User: The target is hydrogenase maturation factor HypA from Akkermansia.

Target: MHEAGIIAGALDMARDMALRGGGSRITRLVLRIGSLSSVVPESLRFAFAALAPGTIAEGAELDIDYIEAECHCTACNAPFPFSGNGYLCPRCGEASLTLVKGRELDLKTLEWI

Starting binder: MNRAFVSEDRKYALILLEDGTYEVILLVDGKITEILYTSYEVIDGRAYVYDKDGNFMFSVSLN

Here is the predicted structure of the unmutated complex.
């Protein structure tokens, strides 16, 4: 399960940071998840519920910062949203597949006590 | 509040220490490898981190 590997890696990093900060229990993790990551937030929540018990993150809240994909239009030198089948700049109509965000799959923030 | 923040390029983290200061660390493959000597400023909920010579290193949202 791909999501289990993602959660396990995030928990490992979060444990190291919390211990460095003098913490004994993680209370919250926030993950960055891009709309084009192929990962469904519900699947991550399921994997987290399976993997967090018995770790420093047992009982912790999992929040997801969901990031909508954006492209860059070189003609306009500006970003525009990637939406469905649309990768055409709404200002000039030029096609762009230069993705500036939307593939995130990483730990953003954690909190501990 | 005890918090840590990971930069968007996943190269750095800020760890809020109990004394209210941030410790800036270098990450390699998600692992803490080095504690960096830095300064920082917070503008509109975003930390801007500079090296000892004042050169910009990275920024990260604090929420």
């Amino acid at each position: 399960m791909h999501e289990a590997g993602i959660i396990a890696g995030a928990l490992d990093m979060a444990r190291d940071m919390a211990l460095r900060g003098g913490g004994s229990r993680i209370t919250r993790l926030v993950l960055r998840i891009g709309s084009l990551s192929s990962v469904v937030p519900e699947s991550l929540r399921f994997a987290f519920a399976a993997l967090a018990p018995g770790t420093i993150a047992e009982g912790a809240e999992l929040d997801i910062d969901y990031i909508e994909a954006e492209c860059h239009c070189t003609a306009c030198n500006a970003p525009f949203p990637f939406s469905g089948n649309g990768y055409l700049c709404p200002r000039c109509g030029e096609a762009s597949l230069t993705l500036v965000k939307g593939r995130e799959l990483d730990l953003k923030t954690l909190e501990w006590i | 509040m005890n918090r840590a923040f990971v930069s968007e390029d996943r190269k750095y983290a800020l760890i809020l220490l109990e004394d209210g200061t941030y410790e800036v660390i270098l990450l390699v493959d998600g692992k803490i490898t080095e504690i960096l000597y830095t300064s920082y400023e917070v503008i509109d909920g975003r930390a801007y981190v500079y090296d000892k010579d004042g050169n910009f290193m990275f920024s990260v949202s604090l929420n």

Reply: All structures and binding effects here are predictions, not measurements, and may be mistaken.

User: Round one changes the binder's N to M at position 2, R to N at position 3 and E to Y at position 23. What happens?

Reply: N2 pairs backbones with target W112, R3 touches target E111, and E23 salt-bridges target R20. The variant scores below the start. It has no reliable bound structure, so the cause stays open.

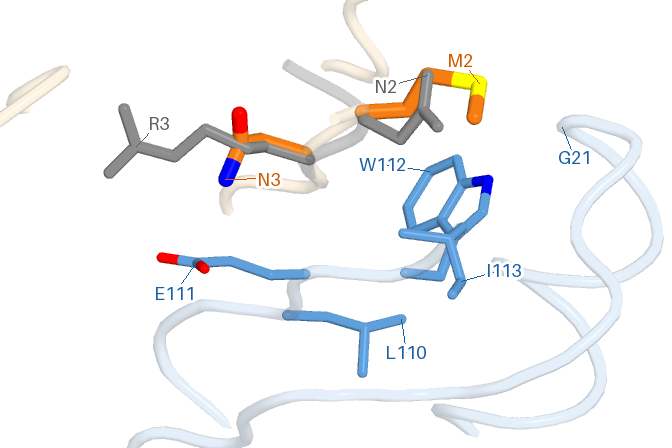
Replacements at binder positions 2 and 3 (old side chains gray, new orange) near target G21 and L110 to I113 (blue). Dashes in these pictures mark polar contacts in a single prediction; the text follows the consensus of the predictions, so the two can differ.

User: What about I to V at position 35?

Reply: I35 rests against target R20. Valine far outperforms it in silico, giving a new incumbent. V35 only grazes R20, while binder L17 gains target G21. The binder may settle differently, though that hardly explains so large a gain.

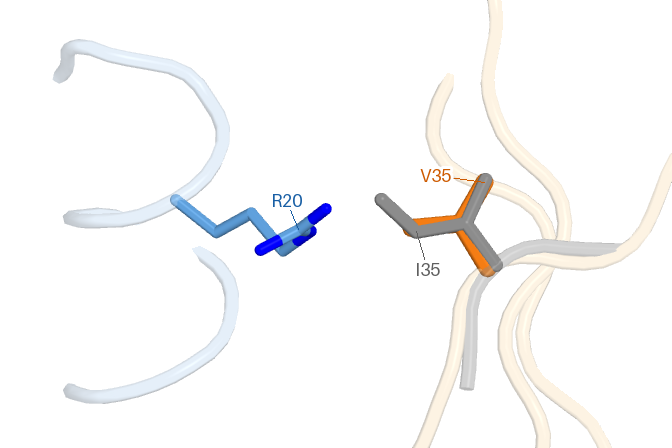
I to V at position 35, beside target R20.

User: And R to E at position 10?

Reply: R10, in a loop, touches target D106. This variant is less likely to bind, by the model. E10 hydrogen-bonds to the backbone of target L107, but its negative charge probably repels D106.

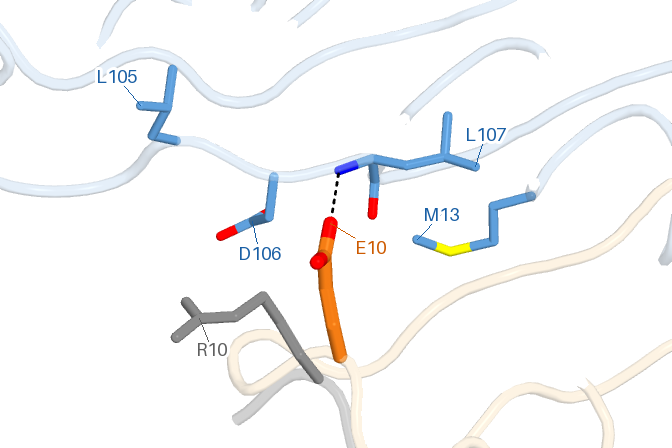
R to E at position 10, near target D106 and L107.

User: Take N to E at position 2, V to Q at position 6 and G to W at position 30.

Reply: N2 pairs with target W112, V6 lies against target M17 and L107, and G30 skims target M13. The set underperforms in silico. W30 reaches a patch around M13, but E2 trades W112 for a salt bridge to target R28, close to the target's like-charged E111, and Q6 loses M17. Those costs may outweigh the added packing.

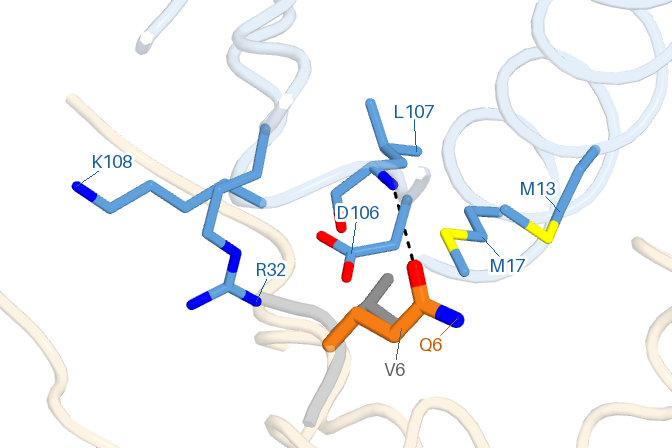
V to Q at position 6, near target M17, L107 and K108.

User: Suppose V to Q at position 6 comes with A to L at position 4 and I to F at position 32?

Reply: Alongside V6, A4 touches target L110 and W112, while I32 meets target D16, M17 and R20. The combination scores below the incumbent. L4 reaches M17, but binder Q6, A13 and L27 lose it, and F32 loses D16. Packing against the target helix plausibly suffers, with no replacement singled out.

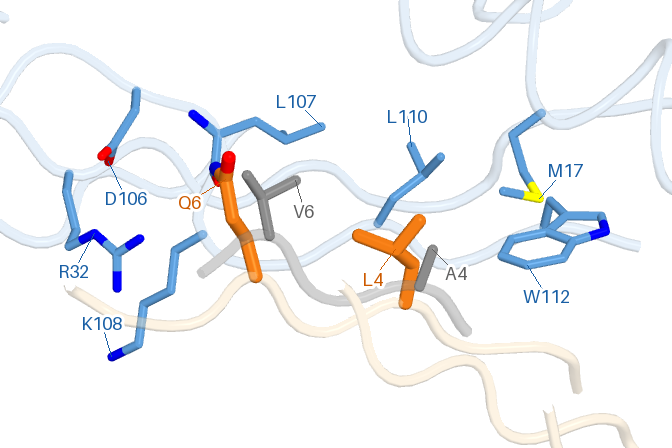
Replacements at binder positions 4 and 6, near target M17, L107 and W112.

User: How do V to E at position 6, E to Y at position 23 and V to M at position 35 fare?

Reply: V6 contacts target M17 and L107, E23 salt-bridges target R20, and V35 brushes it. By the model, binding becomes far less likely. M35 leans on R20, but the salt bridge disappears, and E6 sits near target D106 with its backbone pairing shifted from target K108 to L107. Charge in that nonpolar spot may contribute.

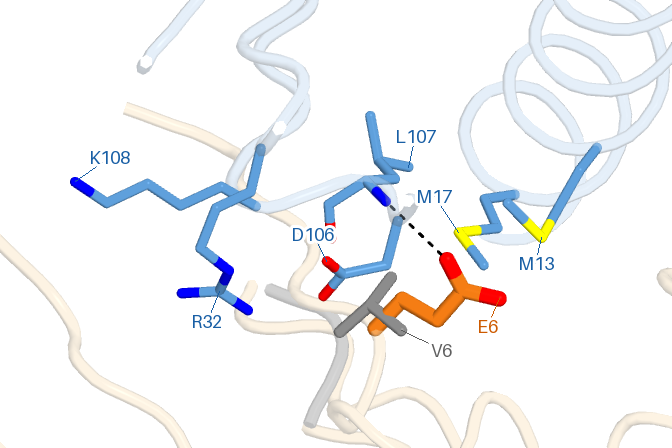
V to E at position 6, near target M13, D106 and L107.

User: Consider N to F at position 2, R to V at position 3 and I to P at position 25.

Reply: N2 and R3 meet target W112 and E111, while I25 hardly reaches target R20. This round scores far below the incumbent and yields no trustworthy complex. Proline lacks a backbone NH and might disrupt the binder's third strand, but its effect is not isolated.

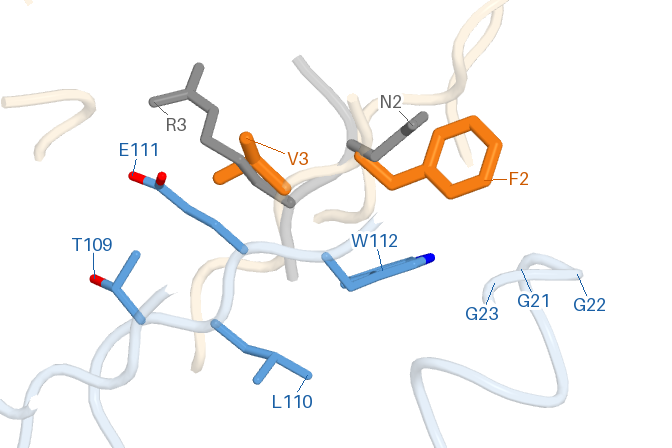
Replacements at binder positions 2 and 3, near target E111 and W112.

User: What does V to N at position 35 do?

Reply: V35 only grazes target R20. The variant scores level with the incumbent, which stays. N35 hydrogen-bonds to R20, perhaps merely replacing bonds to water.

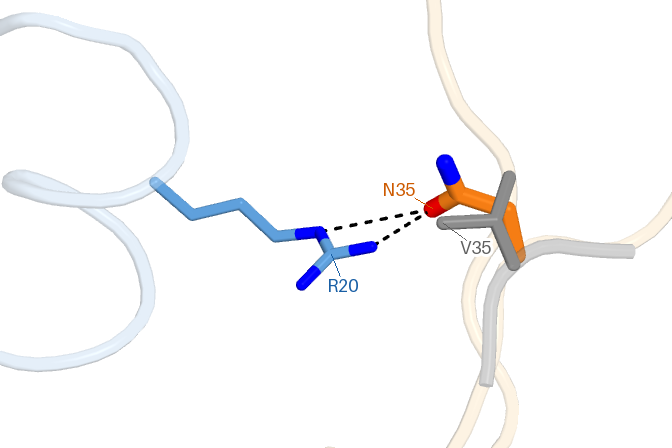
V to N at position 35, beside target R20.

User: And S to N at position 7?

Reply: The loop backbone at S7 hydrogen-bonds to target R32. Asparagine underperforms in silico. That bond persists, so the contacts offer no explanation.

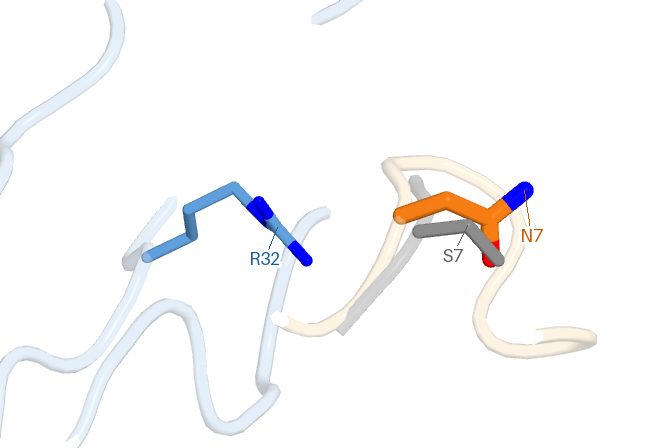
S to N at position 7, beside target R32.

User: How about A to V at position 4?

Reply: A4 pairs backbones with target L110 and nestles against target W112. Valine scores far below it. V4 adds target M17 and T109, but binder N2 loses W112 to R3, and binder F5 loses T109. The larger side chain seems to push the first strand out of alignment.

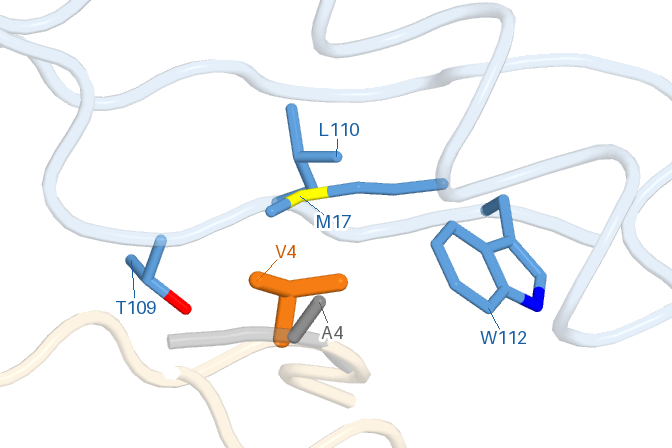
A to V at position 4, among target M17, T109, L110 and W112.

User: What of N to M at position 2, V to E at position 6 and S to N at position 7 together?

Reply: The original backbones bond to target W112, K108 and R32. This variant is far less likely to bind, by the model, and cannot be placed dependably on the target. Only the replacement at position 7 is known to score lower alone.

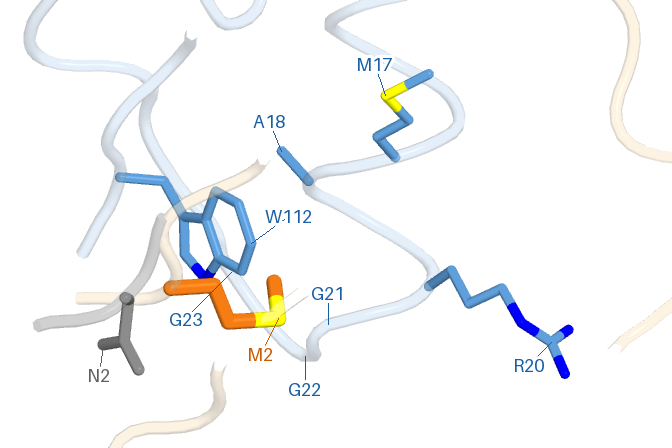
N to M at position 2, overlaid on the incumbent's pose near target G21 and W112.

User: Next, I to V at position 15, L to F at position 17 and Y to D at position 37?

Reply: I15 touches target R20 and W112, L17 touches target G21 and W112, and Y37 has no lasting contact. The trio outperforms the incumbent in silico and takes its place. V15 keeps W112, F17 keeps G21, and binder M1 settles onto target E111, W112 and I113. Repacking may seat the binder's N terminus better, though no single replacement earns the credit.

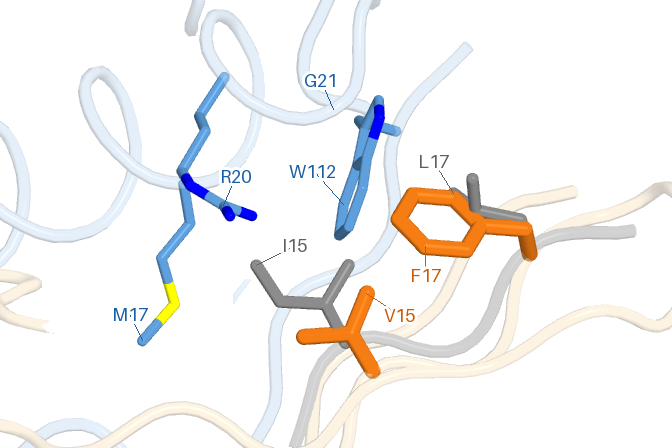
Replacements at binder positions 15 and 17, near target R20, G21 and W112.

User: Take E to D at position 8, R to G at position 10 and V to I at position 35.

Reply: E8 skims target R32 and D106, R10 lies against D106, and V35 brushes target R20. Predicted binding is about unchanged, so the incumbent stays. D8 salt-bridges R32, G10 nearly loses D106, and I35 rests on R20. Gains and losses may cancel, or isoleucine may cost less in this setting.

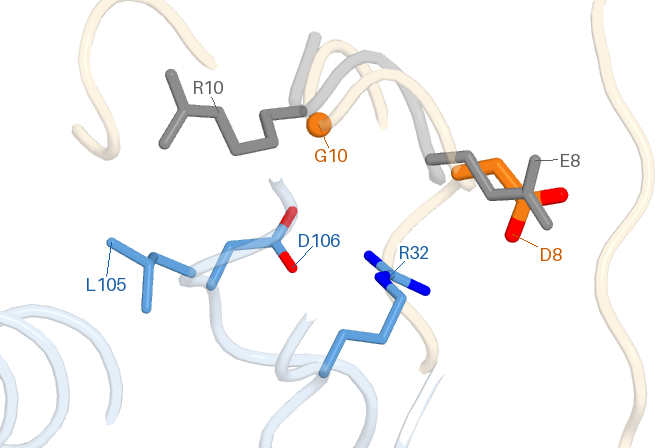
Replacements at binder positions 8 and 10, near target R32 and D106.

User: What about Y to H at position 22?

Reply: Y22, on the third strand, has no consistent target contact. The variant ties in silico and is not kept. H22 also stays off the interface, which probably explains the tie.

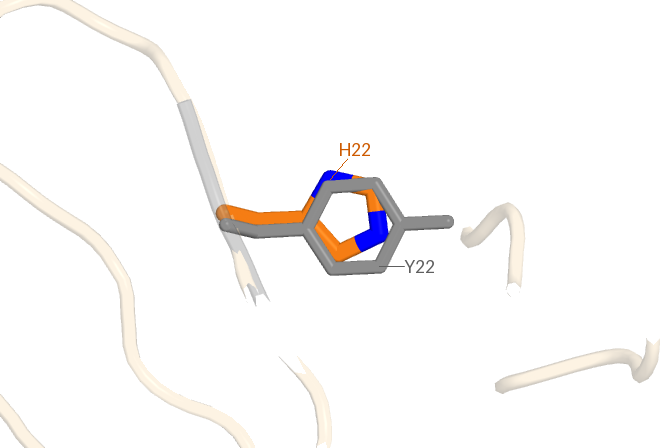
Y to H at position 22, with no target residue nearby.

User: And I to W at position 25?

Reply: I25 scarcely reaches target M17 and R20. Tryptophan scores above it and is carried forward. W25 covers M17, R20 and G21 on the target helix. Its broad ring likely fills a gap, outweighing the loss of binder E23's salt bridge.

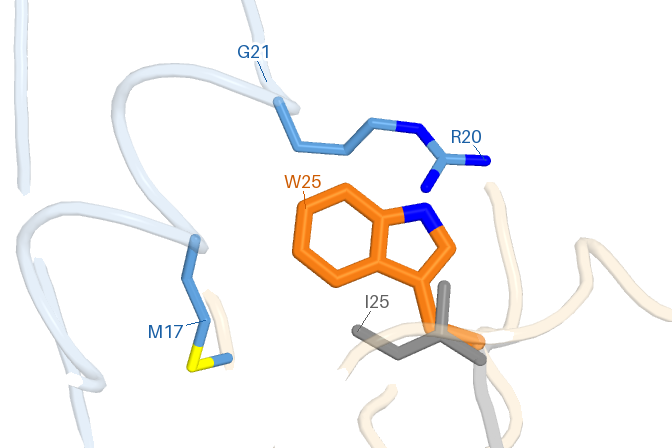
I to W at position 25, near target M17, R20 and G21.

User: What happens with W to V at position 25?

Reply: W25 spans target M17, R20 and G21. Valine underperforms in silico. V25 just brushes R20, and although binder E23 regains its salt bridge, binder R10 loses its own to target D106. Like isoleucine, valine appears too small to cover the helix.

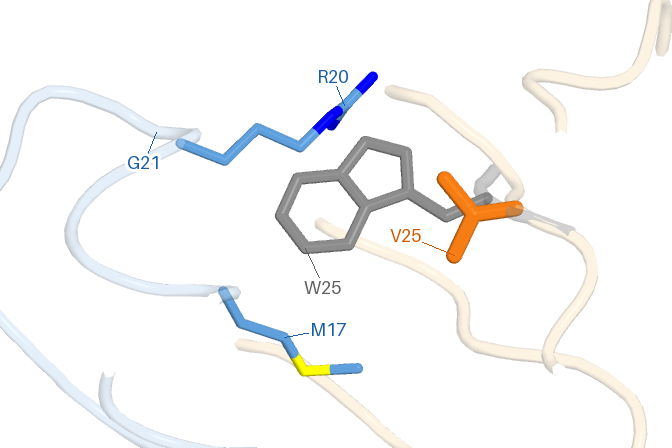
W to V at position 25, near target M17, R20 and G21.

User: Which design ranks highest, and what does this target want?

Reply: The design carrying V15, F17, W25, V35 and D37 leads, far outperforming the start in silico with a confidently predicted interface.

Its sequence: MNRAFVSEDRKYALVLFEDGTYEVWLLVDGKITEVLDTSYEVIDGRAYVYDKDGNFMFSVSLN

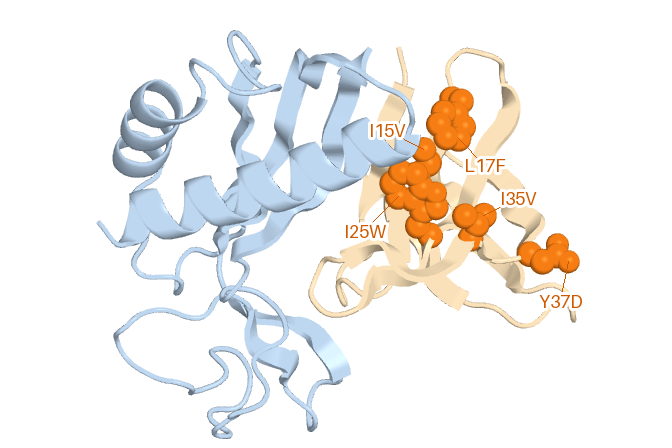
The final complex, with the target pale blue, the binder pale orange and side chains differing from the start as orange spheres.

The predictions favor a first strand whose N2, A4 and V6 pair backbones with target W112, L110 and K108. Position 4 does best small, and position 6 probably nonpolar, though it only changes alongside others. In the adjoining loop, they prefer serine to asparagine at 7, and arginine to glutamate at 10, beside target D106.

Against the target helix at M17, R20 and G21, they favor a large aromatic at binder position 25, supported by I32, with valine or asparagine at 35. Binder V15, F17 and D37 are favored as a group. They argue against acidic residues at 6 or 10, bulk at 4 and, tentatively, proline at 25. Added contacts seem not to pay when they disturb the strand pairing.